# Fitting an antibody to holo-[acyl-carrier-protein] synthase

The target is holo-[acyl-carrier-protein] synthase from Clostridia, an enzyme that activates acyl carrier protein. The site spans helices and loops, mixing charged and hydrophobic side chains.

Target sequence: MLIGADILDLERIKIIERKKSILCRLFTPLELESTVKLNYREKIITLGSMLAAKEAVAKALGTGFTDTIGTQDIQIIINENGERKIEFLNTAKSFADELGVTEAHLTIDTENKLVVALVALERGFFI

Starting antibody Fv: VH: QVQLQQSGPDVVRPGVSVKISCKGSGYTFIEYAVHWVKQSHAKSLEWIGVILPSVDVTKYNQKFKGKAAITVDKSSSTAYLELARLTSEDSAIYYCASSENNSPMDYWGQGTSVTVSS VL: DIVLTQSPATLSVTPGDSVSLSCRASQTVEDRLHWYQQKSHESPRLLIKYATELESGIPSRFSGSGSGTDFTLSINSVETEDFGMYFCQQNELYPYTFGAGTKLELK

In silico complex, binder last:
Amino acid sequence: MLIGADILDLERIKIIERKKSILCRLFTPLELESTVKLNYREKIITLGSMLAAKEAVAKALGTGFTDTIGTQDIQIIINENGERKIEFLNTAKSFADELGVTEAHLTIDTENKLVVALVALERGFFI
Amino acid sequence: QVQLQQSGPDVVRPGVSVKISCKGSGYTFIEYAVHWVKQSHAKSLEWIGVILPSVDVTKYNQKFKGKAAITVDKSSSTAYLELARLTSEDSAIYYCASSENNSPMDYWGQGTSVTVSS
Amino acid sequence: DIVLTQSPATLSVTPGDSVSLSCRASQTVEDRLHWYQQKSHESPRLLIKYATELESGIPSRFSGSGSGTDFTLSINSVETEDFGMYFCQQNELYPYTFGAGTKLELK
């Protein structure tokens, strides 16, 4: 079991959201598309949840963000019903496979202006 | 120069529909949201809804669902507001306005007067 | 819906006076509060965005302050061209809403 957590201030997301170049660097096109129809409050919470989750995943992998595994390589899917899933892309997928990751669990909670993300990665090759 | 040019005034009978146009020029039309706003005589401004042409997404004020329909023709850079089954309460000036998504409305059309007479 | 309450409804002044217009939100809109000017027979014009940011081309005698629920538009040394209606508007939550406006008029 690999575990990561992150706490993120939503005020940081408001700054990022106003700068399209930074926004496009931190989030995948699919993640950004998922926010288009949201009101501003929901958009900020959603972007913050995604970024906190990405950071928590990077911690659970033991790498953080590096030249080889960046924010574009960890995609967070938040469906209309609020279901949240981690998708490993590119180099992150290869690394997660090498670690034997079989299941990824994500819990996100928002309190006041903070987002907390908890990630647990199950591994199947220890047996 | 950014411009939003609206169609001319309409005087119509109750129960009829009208369609107001808003043609954008001087900017990349598809990249900006188009809002519709109602201004009644003695009342403040009411937001009707918004269309995002690049992704064909529309959001309505619940008050105007079933009354208003917002559409866009990307090839002519024109947004439309259709108002159905008009009553005297629909007599107002209707504005289109543009913005970046989730941004304040920084360009406005000249307004279109709709008068419903019995 | 978020209700925006503007006060006063009418403000009668002489050119050269400095004035403040109030907008109060029924719940927090953080800094997502914007101010528009509407002169007689004209479309609204954006003056202040995000509570405090002056829109390009707007004279520096206009300024905005506040956050959360209480907001103020200030005009330092009113000019004759400033008479008209002033509306606040929020875009924190759908539906977007406007205040009923404050009329600024010659005394």

Every structure and binding effect here is computed, not measured. Numbering runs sequentially along each chain, and residues without a heavy-chain or light-chain label belong to the target. Each trial edits the working design, the best so far.

## Trial 1

Problem: Light-chain Glu92 meets Arg41 through packing, a salt bridge and a backbone hydrogen bond. What does light-chain Glu92→Arg do?

Solution: It is predicted to diminish binding sharply. No reliable pose emerges, plausibly because the two arginines repel each other.

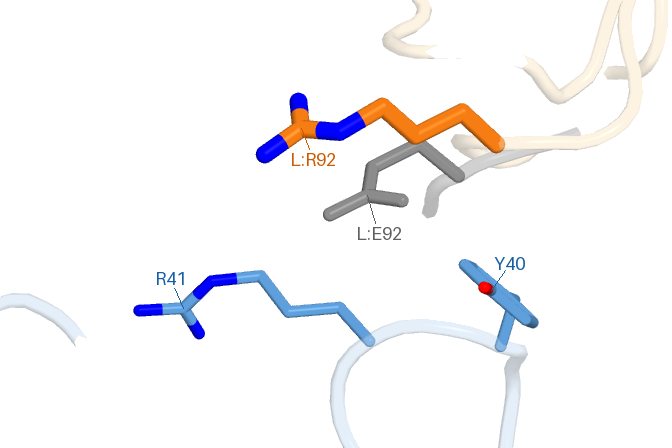
Light-chain Glu92→Arg beside Tyr40 and Arg41, with the old side chain gray, the new orange and target residues blue. Each close-up shows one of several predicted models, with close polar atoms joined by dashes; the text counts only contacts that most of the models share.

## Trial 2

Problem: Heavy-chain Leu52 rests on Val36, which heavy-chain Val55 grazes. Light-chain Leu93 rests on Arg41, which light-chain Gln27 grazes. How does heavy-chain Leu52→Phe + Val55→Thr + light-chain Gln27→Glu + Leu93→Tyr fare?

Solution: Computed binding goes far down. The antibody's placement becomes uncertain, and no single edit can be blamed.

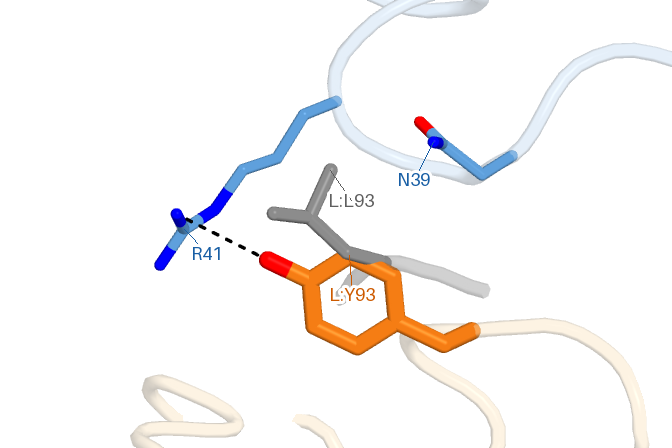
Light-chain Leu93→Tyr with Asn39 and Arg41.

## Trial 3

Problem: Heavy-chain Leu52, in CDR-H2, lies against Val36. What follows from heavy-chain Leu52→Tyr?

Solution: The modelled interaction gets stronger, and the edit joins the working design. Tyrosine reaches both Val36 and Lys37, while heavy-chain Asn102 and light-chain Tyr94 gain hydrogen bonds to the target's backbone. The larger ring may help seat the antibody against this loop.

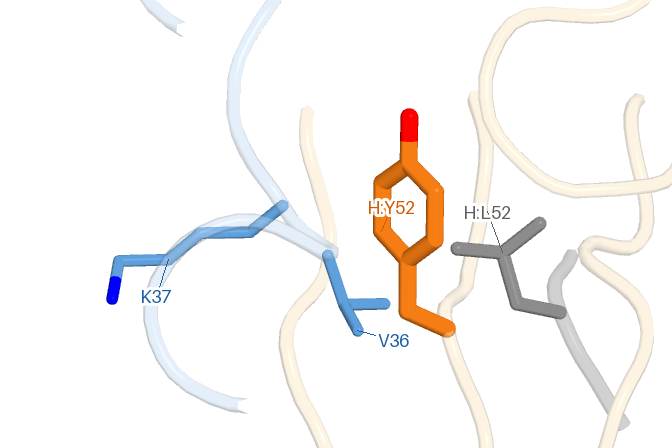
Heavy-chain Leu52→Tyr with Val36 and Lys37.

## Trial 4

Problem: Heavy-chain Val55, also in CDR-H2, now touches Glu33 and Val36. What about heavy-chain Val55→Tyr?

Solution: This is predicted to boost binding and is kept. Tyrosine retains both neighbours and adds Leu32, probably covering more of the helix than valine can. Other contacts shift too, with the heavy-chain Glu31 backbone now hydrogen-bonding to Lys20.

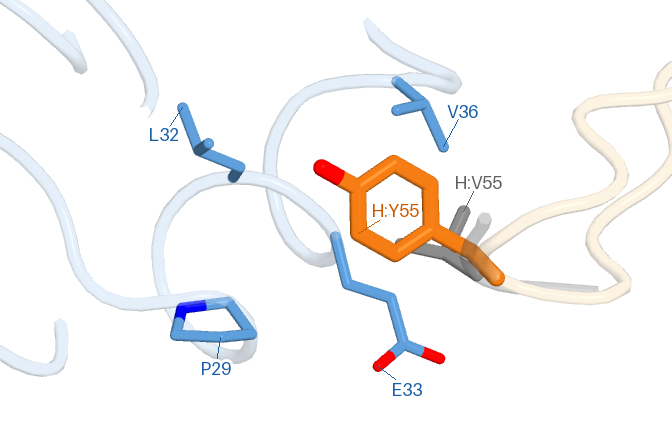
Heavy-chain Val55→Tyr near Leu32, Glu33 and Val36, with the old binder overlaid on the new pose.

## Trial 5

Problem: Heavy-chain Tyr52 contacts Val36, heavy-chain Lys59 skims Lys37, light-chain Glu30 pairs with Lys14, and light-chain Leu93 contacts Asn39. What comes of heavy-chain Tyr52→Leu + Lys59→Gly + light-chain Glu30→Asp + Leu93→Val?

Solution: The predicted effect is negative. Aspartate keeps the Lys14 salt bridge but sits near the similarly charged Glu11, and glycine makes no lasting contact. Undoing trial 3 may also contribute, though these effects cannot be separated.

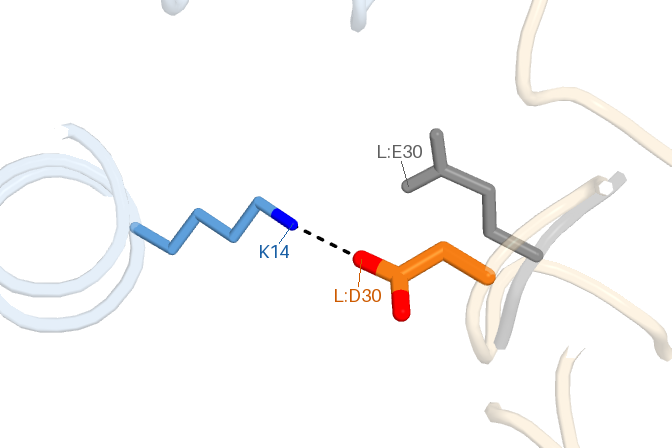
Light-chain Glu30→Asp with Lys14.

## Trial 6

Problem: Light-chain Tyr50, in CDR-L2, leans on Arg18. How does light-chain Tyr50→Gly compare?

Solution: The modelled interaction gets weaker. Glycine has no side chain to offer Arg18, which also loses its salt bridge to light-chain Asp31. Stripping this arginine of partners is the likely cost.

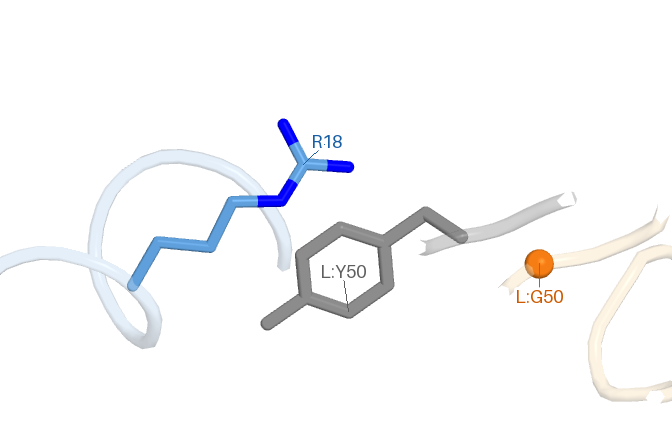
Light-chain Tyr50→Gly with Arg18.

## Trial 7

Problem: Heavy-chain Tyr55 covers Leu32, Glu33 and Val36. What happens with heavy-chain Tyr55→Arg?

Solution: The edit is predicted to be severely damaging, leaving no dependable pose. Although arginine could in principle pair with Glu33, the hydrophobic Leu32 and Val36 probably suit a ring better.

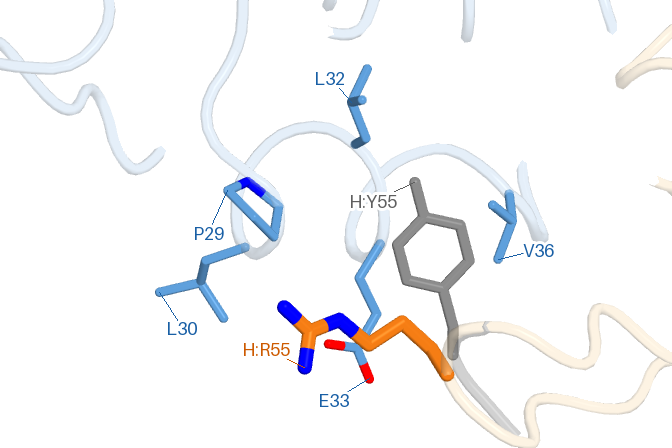
Heavy-chain Tyr55→Arg, overlaid on the earlier pose, near Leu32, Glu33 and Val36.

## Trial 8

Problem: Light-chain Glu92, in CDR-L3, now holds Tyr40 through a backbone-to-backbone hydrogen bond. What does light-chain Glu92→Met change?

Solution: Computed binding goes up, so the working design takes the edit. Methionine preserves that bond and packs against Tyr40 and Arg41, suggesting that a flexible, nonpolar side chain fits here. Heavy-chain Glu31 also gains a salt bridge to Lys20.

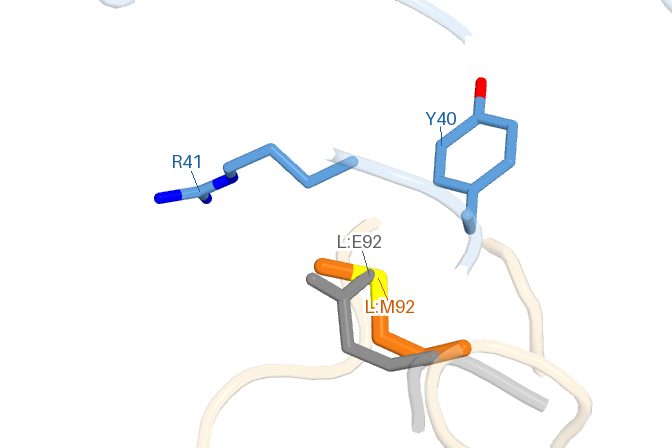
Light-chain Glu92→Met with Tyr40 and Arg41.

## Trial 9

Problem: Heavy-chain Tyr32 brushes Lys20, heavy-chain Tyr52 and Tyr55 cover the Val36 patch, and light-chain Asp31 pairs with Arg18. What results from heavy-chain Tyr32→Trp + Tyr52→Arg + Tyr55→Val + light-chain Asp31→Phe?

Solution: The predicted effect is strongly negative, and the complex cannot be modelled reliably. Removing both CDR-H2 tyrosines is a plausible cause, since each helped when added alone.

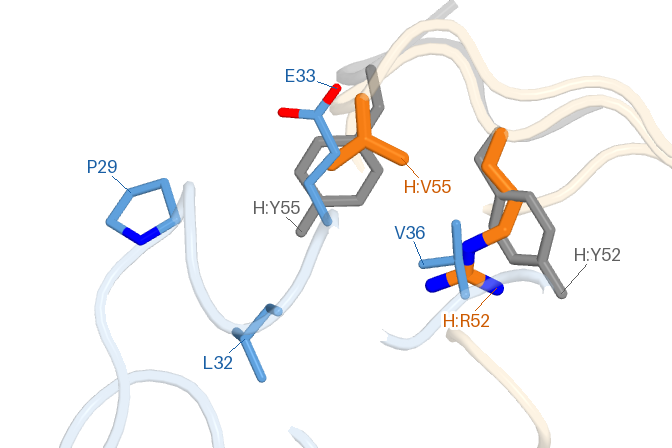
Heavy-chain Tyr52→Arg + Tyr55→Val, overlaid on the earlier pose, near Leu32, Glu33 and Val36.

## Trial 10

Problem: Heavy-chain Tyr32, in CDR-H1, only just reaches Lys20. What does heavy-chain Tyr32→Trp do alone?

Solution: It is predicted to be tolerated, with no clear gain, and is not kept. Tryptophan finds no consistent partner, which suggests that trial 9's loss involves the other edits.

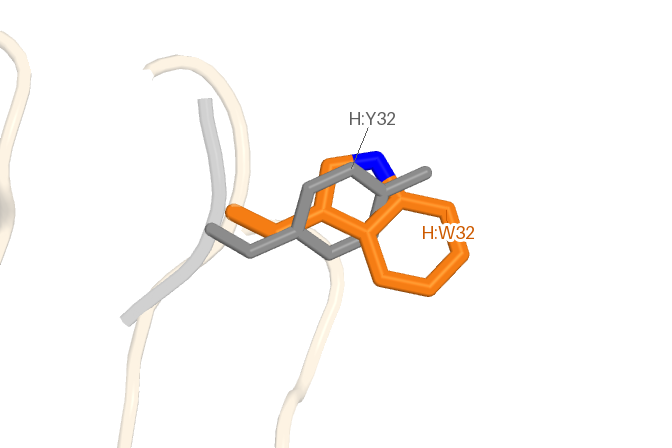
Heavy-chain Tyr32→Trp, with no target residue near enough to draw.

## Trial 11

Problem: Heavy-chain Glu31 pairs with Lys20, and heavy-chain Lys59 grazes Lys37. Light-chain Glu30 bridges Lys14 and Arg41, and light-chain Tyr50 meets Arg18. How does heavy-chain Glu31→Gln + Lys59→Tyr + light-chain Glu30→Trp + Tyr50→Asp fare?

Solution: The modelled interaction gets much weaker. Aspartate pairs with Arg18 and tyrosine merely skims Lys37, while glutamine lets go of Lys20. Tryptophan trades salt bridges for packing against Lys14, Tyr40, Arg41 and Ile44. Lost charge pairing may outweigh that packing, but no edit is isolated.

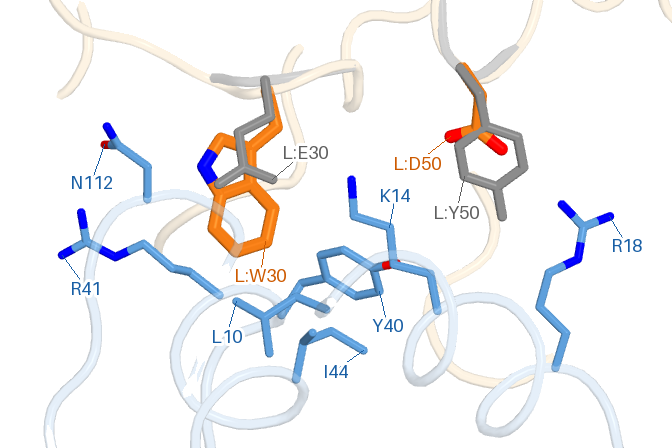
Light-chain Glu30→Trp + Tyr50→Asp near Lys14, Arg18, Tyr40 and Arg41, with the old binder overlaid on the new pose.

## Trial 12

Problem: Heavy-chain Glu100, in CDR-H3, lies against Lys20. Does heavy-chain Glu100→Asp matter?

Solution: Computed binding holds about level, and glutamate stays. The shorter aspartate scarcely reaches Lys20, so this packing seems to contribute little.

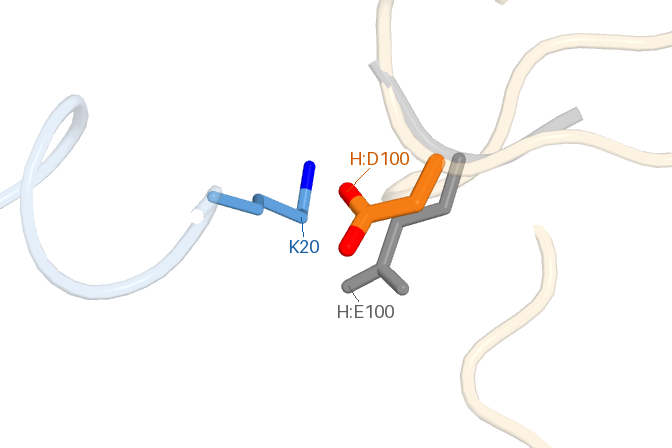
Heavy-chain Glu100→Asp with Lys20.

## Trial 13

Problem: The neighbouring heavy-chain Asn101 also touches Lys20. What about heavy-chain Asn101→Pro?

Solution: The predicted effect is roughly neutral, leaving the working design unchanged. Proline makes no persistent contact, implying that asparagine's is dispensable here.

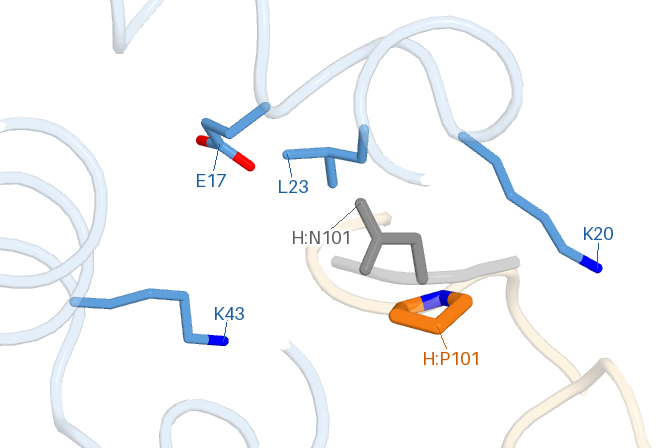
Heavy-chain Asn101→Pro with Glu17, Lys20, Leu23 and Lys43.

## Trial 14

Problem: Light-chain Arg32, in CDR-L1, pairs with Glu17, rests on Tyr40 and sits near the positive Arg18. What follows from light-chain Arg32→Met?

Solution: The modelled interaction is essentially unchanged, so arginine remains. Methionine keeps only the Tyr40 contact; losing an attraction and a repulsion together may cancel out.

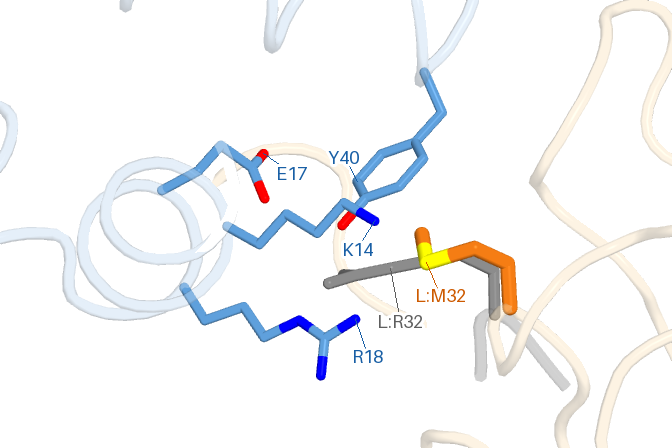
Light-chain Arg32→Met with Glu17, Arg18 and Tyr40.

## Trial 15

Problem: Heavy-chain Tyr32 brushes Lys20, and heavy-chain Asn102 hydrogen-bonds to Glu17 and Lys43. Light-chain Tyr50 meets Arg18, and light-chain Leu93 meets Asn39. What comes of heavy-chain Tyr32→Phe + Asn102→Ser + light-chain Tyr50→Glu + Leu93→Phe?

Solution: The combination is predicted to be advantageous and is adopted. Serine keeps both partners, adds a hydrogen bond from its backbone to Glu17 and touches Tyr40. Glutamate forms a salt bridge with Arg18, although light-chain Asp31 and heavy-chain Glu31 lose theirs. Light-chain Phe93 still meets Asn39, while heavy-chain Phe32 has no regular partner. The new polar contacts may explain the gain, but the credit belongs to the set.

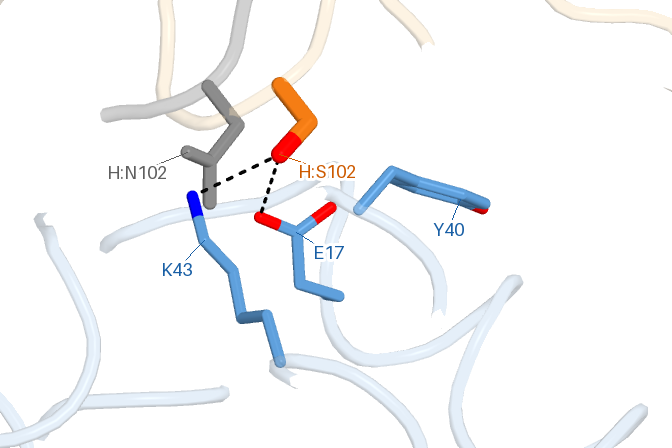
Heavy-chain Asn102→Ser with Glu17, Tyr40 and Lys43.

## What this target wants

The best design combines the edits of trials 3, 4, 8 and 15, and its predicted binding is far stronger than the starting antibody's.

Final sequence: VH: QVQLQQSGPDVVRPGVSVKISCKGSGYTFIEFAVHWVKQSHAKSLEWIGVIYPSYDVTKYNQKFKGKAAITVDKSSSTAYLELARLTSEDSAIYYCASSENSSPMDYWGQGTSVTVSS VL: DIVLTQSPATLSVTPGDSVSLSCRASQTVEDRLHWYQQKSHESPRLLIKEATELESGIPSRFSGSGSGTDFTLSINSVETEDFGMYFCQQNMFYPYTFGAGTKLELK

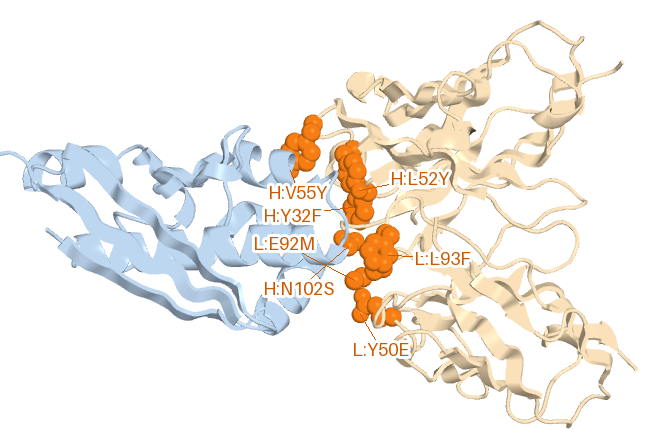
The final complex, with the target pale blue, the binder pale orange and side chains that differ from the start as orange spheres.

The predictions most clearly favor tyrosines at heavy-chain 52 and 55, covering the surface around Val36, and a flexible, nonpolar methionine at light-chain 92 against Tyr40. Each helps as a single edit.

With less certainty, they favor a small hydrogen-bonding residue at heavy-chain 102 for Glu17 and Lys43, and glutamate at light-chain 30 for Lys14 and Arg41. Light-chain 50 appears to need a side chain that engages Arg18, by packing or by opposite charge. Light-chain Tyr94 lines the stretch from Val36 to Asn39, though no trial tests it. Heavy-chain 32, 100 and 101 and light-chain 32 tolerate the single edits tried.

The predictions argue against arginine at heavy-chain 55 or light-chain 92, glycine at light-chain 50 and, more tentatively, trading acidic residues for bulky aromatics beside the target's lysines and arginines.